# Side-chain swaps in a nanobody against the RelE toxin

The target was RelE, the toxin of a RelEB toxin-antitoxin system from Alphaproteobacteria.

Target sequence: MVERLVTVVETAQFLRRAKAVGLADAERAELVTALASDPAAGVPLGGGLYKMRFGRPGGGKSGGWRVLHFYRRQDLPVFLLSVFGKNEKANISTAERAALISLCDLIAEAYGRRA

Starting nanobody, numbered sequentially along the chain: QVQLQESGGGLVQAGGSLRLSCAASGRDSNFNAMGWFRQAPGKEREFVAAVTWSGFYKYYADSVKGRFTISRDNAKNTVFLQMNSLKPEDTAVYYCAGRNVTVTGGSKTSSSYWGKGTQVTVSS

Predicted starting complex, target first:
């Protein structure tokens, strides 16, 4: 595992959602470590968006969480965008997907312009 | 034709507040995401904040977190930037941007539109 390759950024929205769905500090640290090692984890939604399952069976909340993150290239940070509990809709409409990709493009311009 | 019109800039003392507005008009002006960038004299343009059409997903540059709040009113097709606790280093021309994206087979088609900018000057 080469942990120095990818930086993981926890967005404010992700942190608010984590609190709301009971994703505690220990689970957040494990998630950050997992994504730093495998930033393309989960199901690609296009444009650099991914949806992944996260959580230990029987280790916390019943079932796992679903995590939405952005990853495009190793020279850009991974962005943790949101997290959903087991009883929440984790499906993203076509319109919301386009919106999130558009948001991430704006964010990526801030990082890519220096590279 | 899409037009973005910023307003609300001006001169303010350090510690003060301003609220910028950006009204979008024209065909296809319902952007997937909108945001603000700024450029100070002699510096490169930098990202300030962005928000999706729903308002659910927002992102801020580290330099403005906790001081600036982005929001939008889709009925008026307008995005706002509430700027509090202003500092002299916030002095810049602020530009509104709108972005749409279509993704097909790993490729994307995108369009970006920019306003003319509004001057914000923060005096010490």

All structures were predicted, and every statement about binding came from a computed assessment of those structures, not from measurement.

## Round 1: p.Tyr57Phe and p.Tyr59Asn

With p.Tyr57Phe and p.Tyr59Asn, both in CDR2, the nanobody was predicted to bind more weakly than the starting design, which remained the parent sequence. Tyr57 had rested against target Gln13 and Leu100, while Tyr59 had met target Phe79 and Ile107 and hydrogen-bonded to Tyr111. The variant could not be placed reliably on the target. Losing a hydroxyl at 57, a ring at 59, or both may have been responsible.

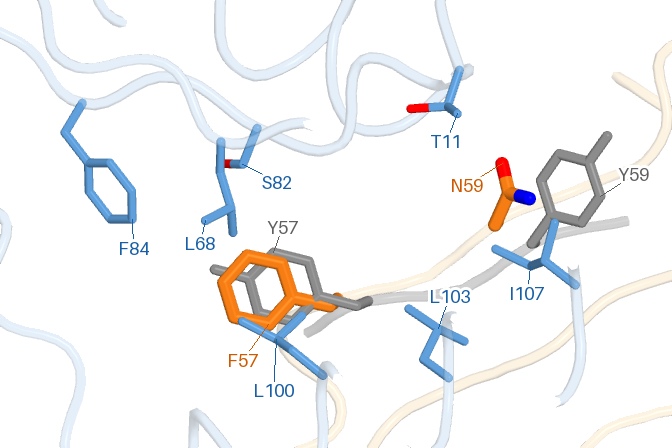
The p.Tyr57Phe and p.Tyr59Asn swaps, with old side chains gray, new ones orange and target residues, including Leu100, Leu103 and Ile107, blue. Each close-up shows one of several predicted models, with close polar atoms joined by dashes; some don't hold up in repeat predictions, and the text doesn't count them.

## Round 2: p.Thr52Lys and p.Tyr59His

The CDR2 swaps p.Thr52Lys and p.Tyr59His weakened predicted binding and were dropped. Thr52 had sat against target Ala99 and Leu103, a nonpolar patch that seemed ill suited to a long, charged lysine. The nanobody took up a different position, in which neither Lys52 nor His59 touched the target consistently.

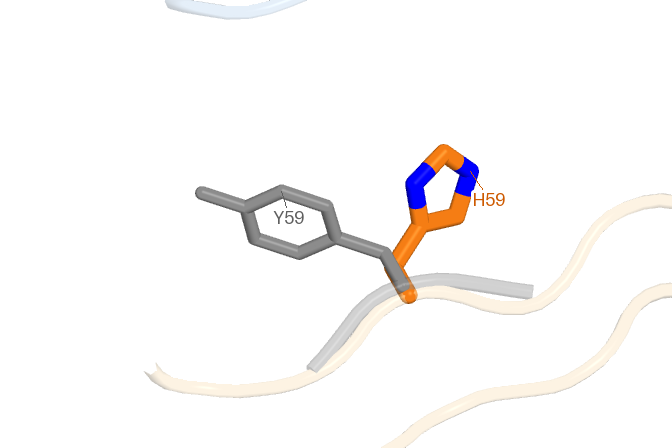
The p.Tyr59His swap, with the old binder laid onto the new pose and no target residue near enough to draw.

## Round 3: p.Val51Met and p.Arg99Asn

Combining p.Val51Met in CDR2 with p.Arg99Asn in CDR3 left predicted binding essentially unchanged, and the parent sequence was kept. Either residue at 51 only grazed target Leu103. Asn99 gave up the arginine's salt bridge to target Asp105, but stayed against Leu106 and formed hydrogen bonds with Ser102, which may have compensated. Elsewhere, binder Phe47 and Ala50 lost target Leu106, while Phe37 gained target Ala110 and Tyr59 gained target Val9.

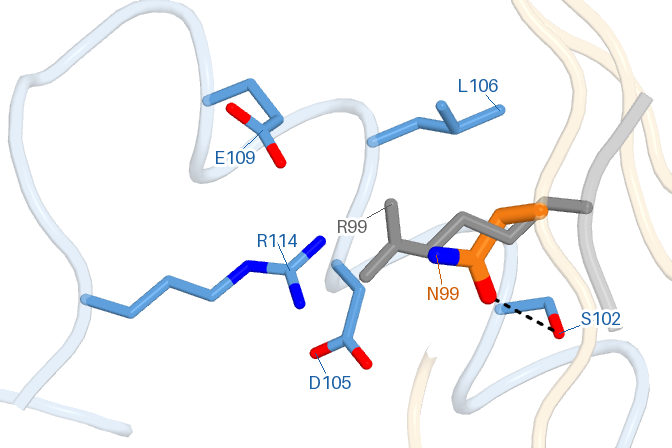
The p.Arg99Asn swap beside target Ser102, Asp105, Leu106 and Glu109.

## Round 4: p.Arg99Trp

On its own, p.Arg99Trp gave weaker predicted binding and was not retained. Arg99 had lain along target Ser102, Asp105 and Leu106, pairing its charge with Asp105. No dependable arrangement of the complex emerged with tryptophan. Since asparagine had been tolerated, the bulky, rigid ring was a likelier cause than the loss of charge alone.

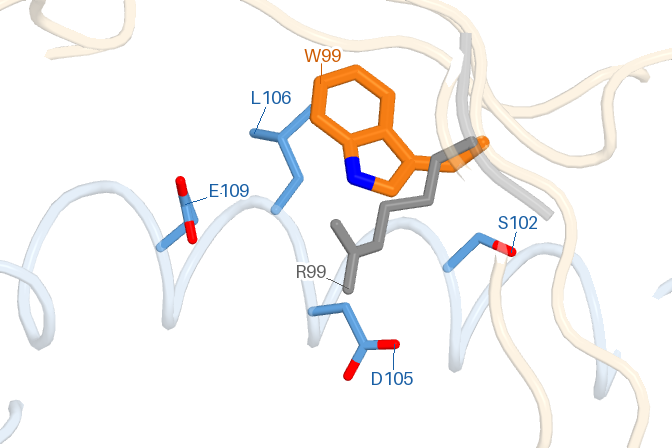
The p.Arg99Trp swap with target Ser102, Asp105, Leu106 and Glu109.

## Round 5: p.Gly35Arg and p.Asn100Ile

The variant carrying p.Gly35Arg in CDR1 and p.Asn100Ile in CDR3 was predicted to bind much more weakly, so the parent sequence stood. Gly35 had only brushed target Leu106, and Asn100 had only brushed target Ser102. The modelled complex became unreliable. An arginine may have found no room where glycine had been, although the effect of the isoleucine could not be separated.

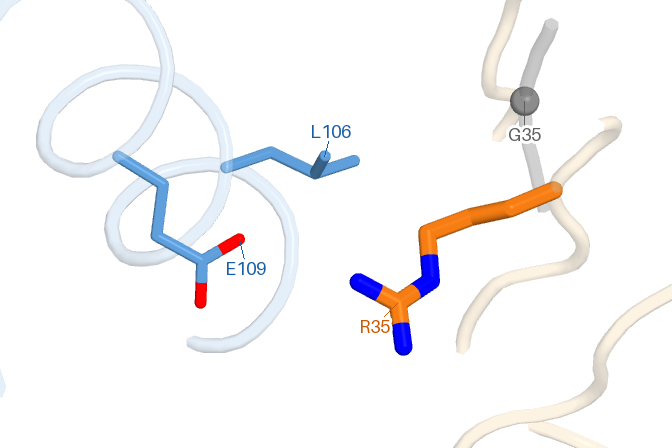
The p.Gly35Arg swap near target Leu106 and Glu109.

## Round 6: p.Asn32Arg and p.Lys108Val

Predicted binding was stronger with p.Asn32Arg in CDR1 and p.Lys108Val in CDR3, and this variant became the parent sequence. Arg32 kept the asparagine's contacts with target Ala98 and Ala99 but lost its hydrogen bond to Ser102. Lys108 had formed a salt bridge with target Asp105 while also sitting near the positive target Arg72. Val108 had neither interaction and settled against target Gly47, and binder Tyr59 gained target Val9. Relief of charge repulsion plausibly helped, but neither swap was tested alone.

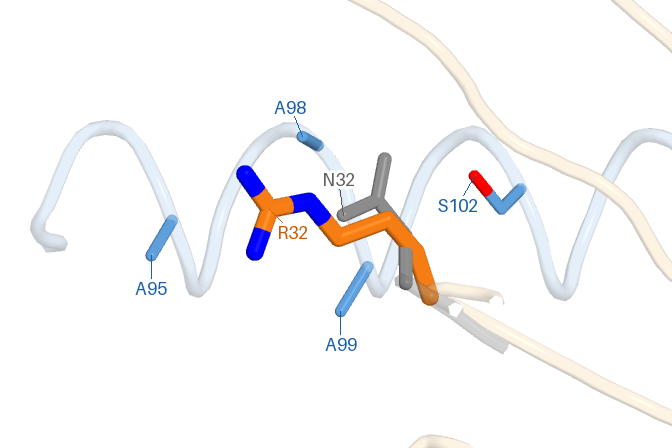
The p.Asn32Arg swap beside target Ala95, Ala98, Ala99 and Ser102.

## Round 7: p.Tyr57Thr

The single swap p.Tyr57Thr was predicted to bind more weakly than the parent sequence and was set aside. Tyr57 had spanned target Gln13, Glu96 and Leu100, whereas threonine reached only Leu100. Binder Phe47 also lost target Leu106, and Phe37 gained target Ala110. The result suggested that this site benefited from tyrosine's reach and its combination of a flat ring with a polar tip.

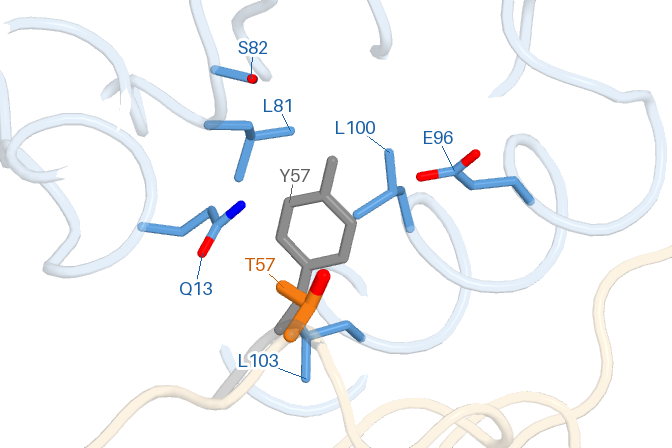
The p.Tyr57Thr swap among target Gln13, Leu81, Glu96 and Leu100.

## Round 8: p.Phe56Glu

After p.Phe56Glu in CDR2, the nanobody was predicted to bind more tightly, and the swap was carried forward. Phe56 had leaned on target Gln13. Glu56 lost that packing and lay close to target Glu96, which shares its negative charge. These contacts did not explain the gain.

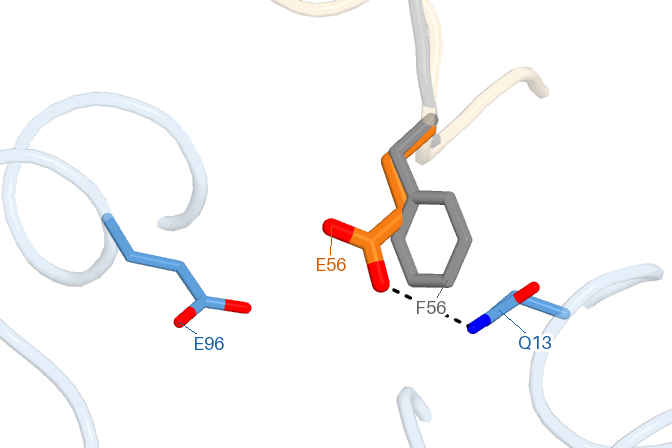
The p.Phe56Glu swap with target Gln13 and Glu96.

## Round 9: p.Tyr59His and p.Asn100His

Together, p.Tyr59His and p.Asn100His made predicted binding far weaker, and both were discarded. Tyr59 had covered target Val9, Thr11, Phe79 and Ile107, but the smaller, more polar histidine kept only Ile107. His100 lost the asparagine's light touch on target Ser102. Binder Arg99 also lost a salt bridge to target Glu109, and Val101 lost its backbone hydrogen bond to target Ser102, though Val103 gained target Ala98. Both poorer coverage of a largely hydrophobic patch and a loosened CDR3 could have contributed.

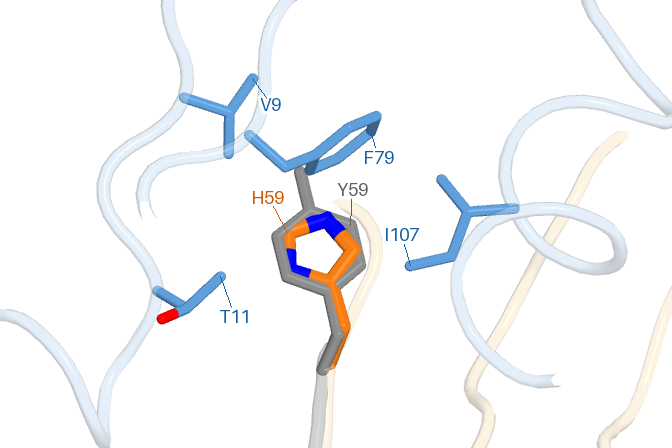
The p.Tyr59His swap facing target Val9, Thr11, Phe79 and Ile107.

## Round 10: p.Tyr57Arg and p.Arg99His

Pairing p.Tyr57Arg with p.Arg99His led to much weaker predicted binding, leaving the parent sequence in place. Tyr57 had contacted target Gln13, Leu81 and Leu100 and hydrogen-bonded to Glu96. Arg57 kept Leu100 and bonded to the Leu81 backbone instead. His99 hydrogen-bonded to target Ser102 but lacked the arginine's salt bridges to Asp105 and Glu109. Binder Phe47 and Ala50 lost target Leu106, and Arg32 lost target Ala95. The new hydrogen bonds apparently did not offset these losses.

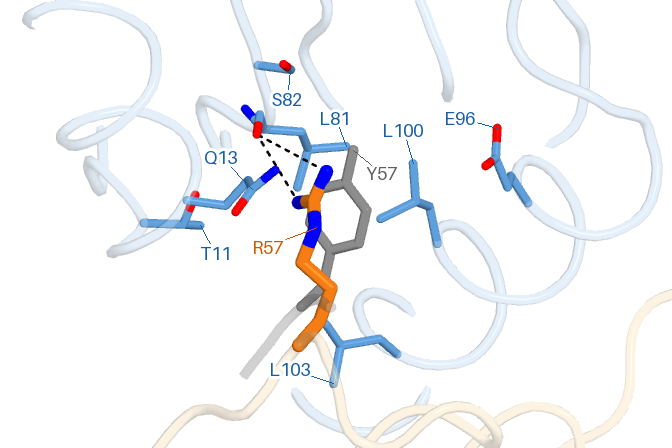
The p.Tyr57Arg swap among target Gln13, Leu81, Glu96 and Leu100.

## Round 11: p.Arg32Lys and p.Tyr57Leu

With p.Arg32Lys and p.Tyr57Leu, predicted binding fell sharply, and neither swap was kept. Arg32 had stretched across target Ala95, Ala98 and Ala99, but the variant's position on the target was too uncertain to assign contacts. Lysine preserved the charge at 32, whereas leucine removed both the ring at 57 and the hydroxyl available to target Glu96. That made position 57 a reasonable, though unproven, suspect.

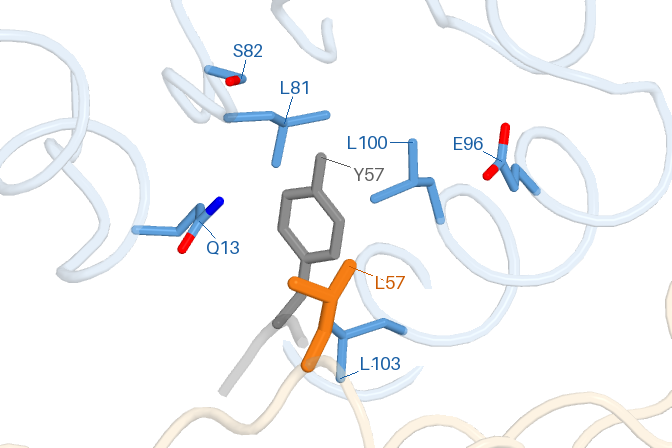
The p.Tyr57Leu swap with target Gln13, Leu81, Glu96 and Leu100.

## Round 12: p.Arg32Tyr and p.Tyr59Trp

The nanobody with p.Arg32Tyr and p.Tyr59Trp was predicted to bind more weakly and did not replace the parent sequence. Tyr32 touched the same target alanines as Arg32, and Trp59 still met target Val9, Thr11, Phe79 and Ile107, so the local contacts offered no explanation. Binder Val101 did lose its backbone hydrogen bond to target Ser102, perhaps because the bulkier rings shifted the fit.

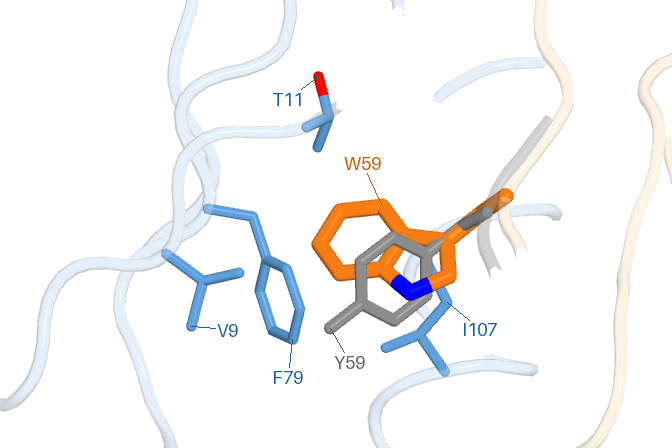
The p.Tyr59Trp swap facing target Val9, Thr11, Phe79 and Ile107.

## Round 13: p.Arg32Val and p.Val103Asp

Predicted binding was far weaker for p.Arg32Val with p.Val103Asp in CDR3, and the pair was dropped. No trustworthy docking arrangement was found. A short valine may have been unable to span target Ala95, Ala98 and Ala99 as Arg32 had. Aspartate also put a charge where Val103 had lightly touched the hydrophobic target Ile101.

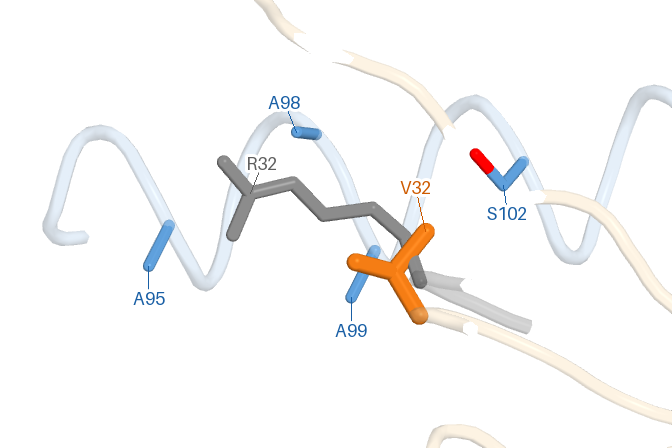
The p.Arg32Val swap beside target Ala95, Ala98, Ala99 and Ser102.

## Round 14: p.Ala50Tyr and p.Val103Tyr

Introducing p.Ala50Tyr in CDR2 and p.Val103Tyr in CDR3 greatly weakened predicted binding, so the parent sequence stayed. Ala50 had fitted directly against target Leu106, while Val103 had only skimmed target Ile101. The complex could not be modelled with confidence. Crowding at 50 was a plausible cause, although the added bulk at 103 may also have mattered.

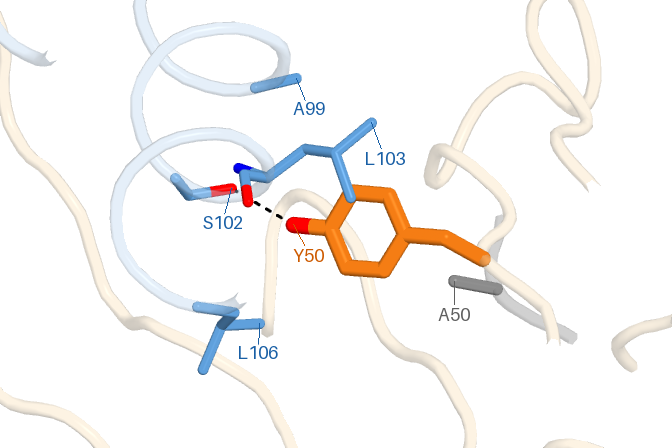
The p.Ala50Tyr swap near target Ala99, Ser102, Leu103 and Leu106.

## Round 15: p.Val101Ala and p.Gly106Leu

With the CDR3 swaps p.Val101Ala and p.Gly106Leu, the nanobody was predicted to bind more tightly, and it became the parent sequence. Ala101 kept the backbone hydrogen bond to target Ser102 and the contact with Ile101, while its packing moved from Ser102 to Ala98. Gly106 had made no lasting contact, but the leucine replacing it reached target Leu45.

Binder Val103 gained target Ala98, Val108 gained target Gly46, and Ser110 hydrogen-bonded to target Asp105, which lost its salt bridge with Arg99. A smaller side chain and a new hydrophobic contact may together have seated the loop better, but their shares were unknown.

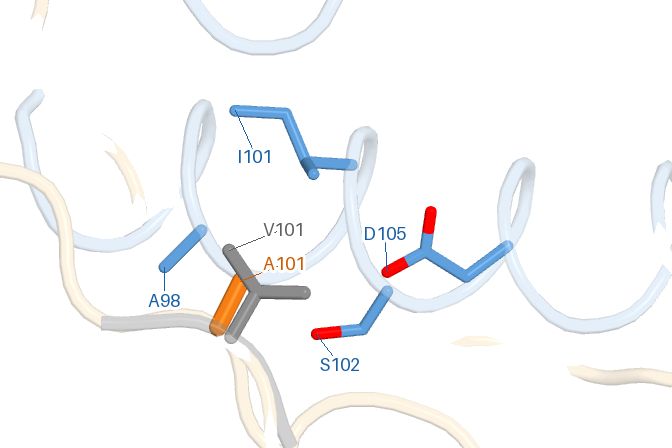
The p.Val101Ala swap with target Ala98, Ile101, Ser102 and Asp105.

## Round 16: p.Glu56Thr and p.Tyr57Ser

The combination of p.Glu56Thr and p.Tyr57Ser was predicted to bind much more weakly and was not carried forward. In the parent sequence, Glu56 had hydrogen-bonded to target Gln13, whereas Thr56 made a backbone hydrogen bond with target Arg16. Ser57 only grazed target Gln13, Leu100 and Leu103, losing the tyrosine's contact with Leu81. Binder Phe47 lost target Leu106, although Arg99 regained its salt bridge to target Asp105. As in round 7, a short residue at 57 seemed to leave the site underfilled.

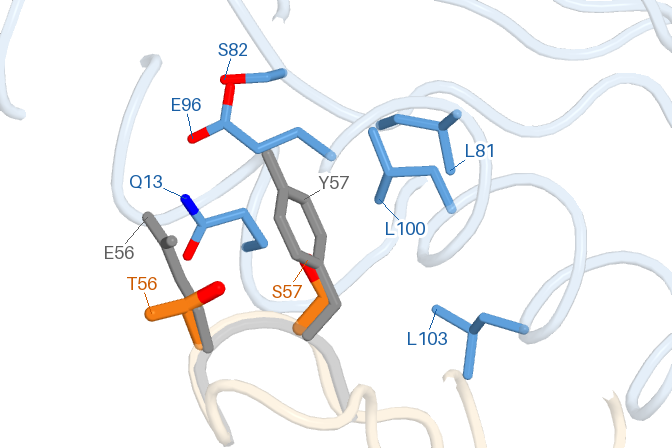
The p.Tyr57Ser and p.Glu56Thr swaps among target Gln13, Leu81, Glu96 and Leu100.

## Round 17: p.Arg99Phe

By itself, p.Arg99Phe made predicted binding far weaker, and the parent sequence was retained. Arg99 had run along target Ser102, Asp105 and Leu106 and formed a salt bridge with Glu109. The phenylalanine variant had no reliable placement. As with tryptophan, a rigid, largely nonpolar ring appeared to suit this polar, acidic stretch poorly.

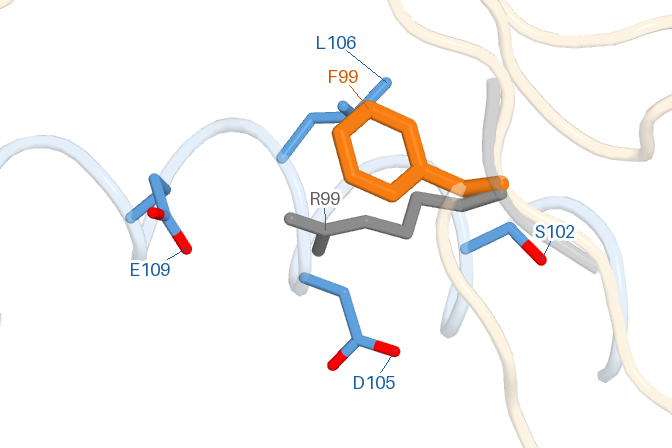
The p.Arg99Phe variant laid onto the earlier design's pose, with target Ser102, Asp105, Leu106 and Glu109.

## The resulting design

The best design came from round 15 and carried p.Asn32Arg, p.Phe56Glu, p.Val101Ala, p.Gly106Leu and p.Lys108Val. It was predicted to bind far more tightly than the starting nanobody, although its modelled interface was only moderately certain.

Final sequence: QVQLQESGGGLVQAGGSLRLSCAASGRDSNFRAMGWFRQAPGKEREFVAAVTWSGEYKYYADSVKGRFTISRDNAKNTVFLQMNSLKPEDTAVYYCAGRNATVTGLSVTSSSYWGKGTQVTVSS

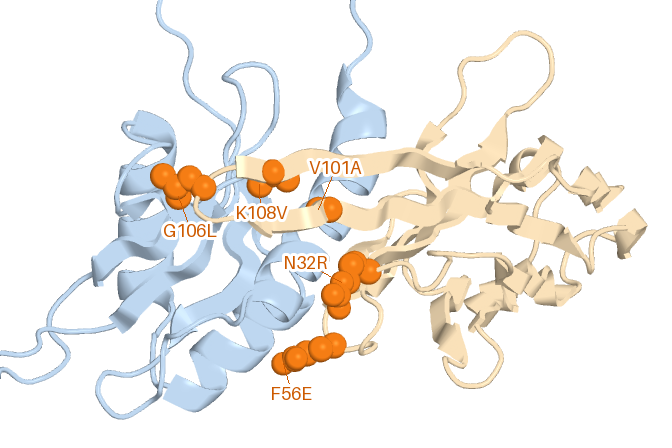
The whole final complex, with the target pale blue, the binder pale orange and side chains that differ from the start as orange spheres.

## What the predictions favored against RelE

The interface centered on the target helix from Ala95 to Ala110. Binder Phe37, Phe47 and Ala50 gathered around target Leu106, with Ala33 and Thr52 against target Leu103. The predictions favored keeping these residues and the nearby Gly35. Variants with large side chains at 35, 50 or 52 all had weaker predicted binding, though each carried a second swap.

Tyrosine was favored at 57, against target Gln13, Leu81 and Leu100, and at 59, against target Val9, Phe79 and Ile107. Every variant replacing either had weaker predicted binding, but only p.Tyr57Thr was tested alone. Glutamate was preferred to phenylalanine at 56, despite nearby target Glu96. Arginine at 32, across the target's alanines, was supported only by paired swaps.

In CDR3, position 99 suited arginine near target Asp105 and Glu109, tolerated asparagine in one paired swap, and fared poorly with aromatic rings. The favored loop kept its backbone hydrogen bond to target Ser102 through a small Ala101, and kept Val103 against target Arg97 and Ala98. It placed nonpolar Leu106 and Val108 along the target's Leu45 to Gly47 loop, avoiding a positive charge beside target Arg72.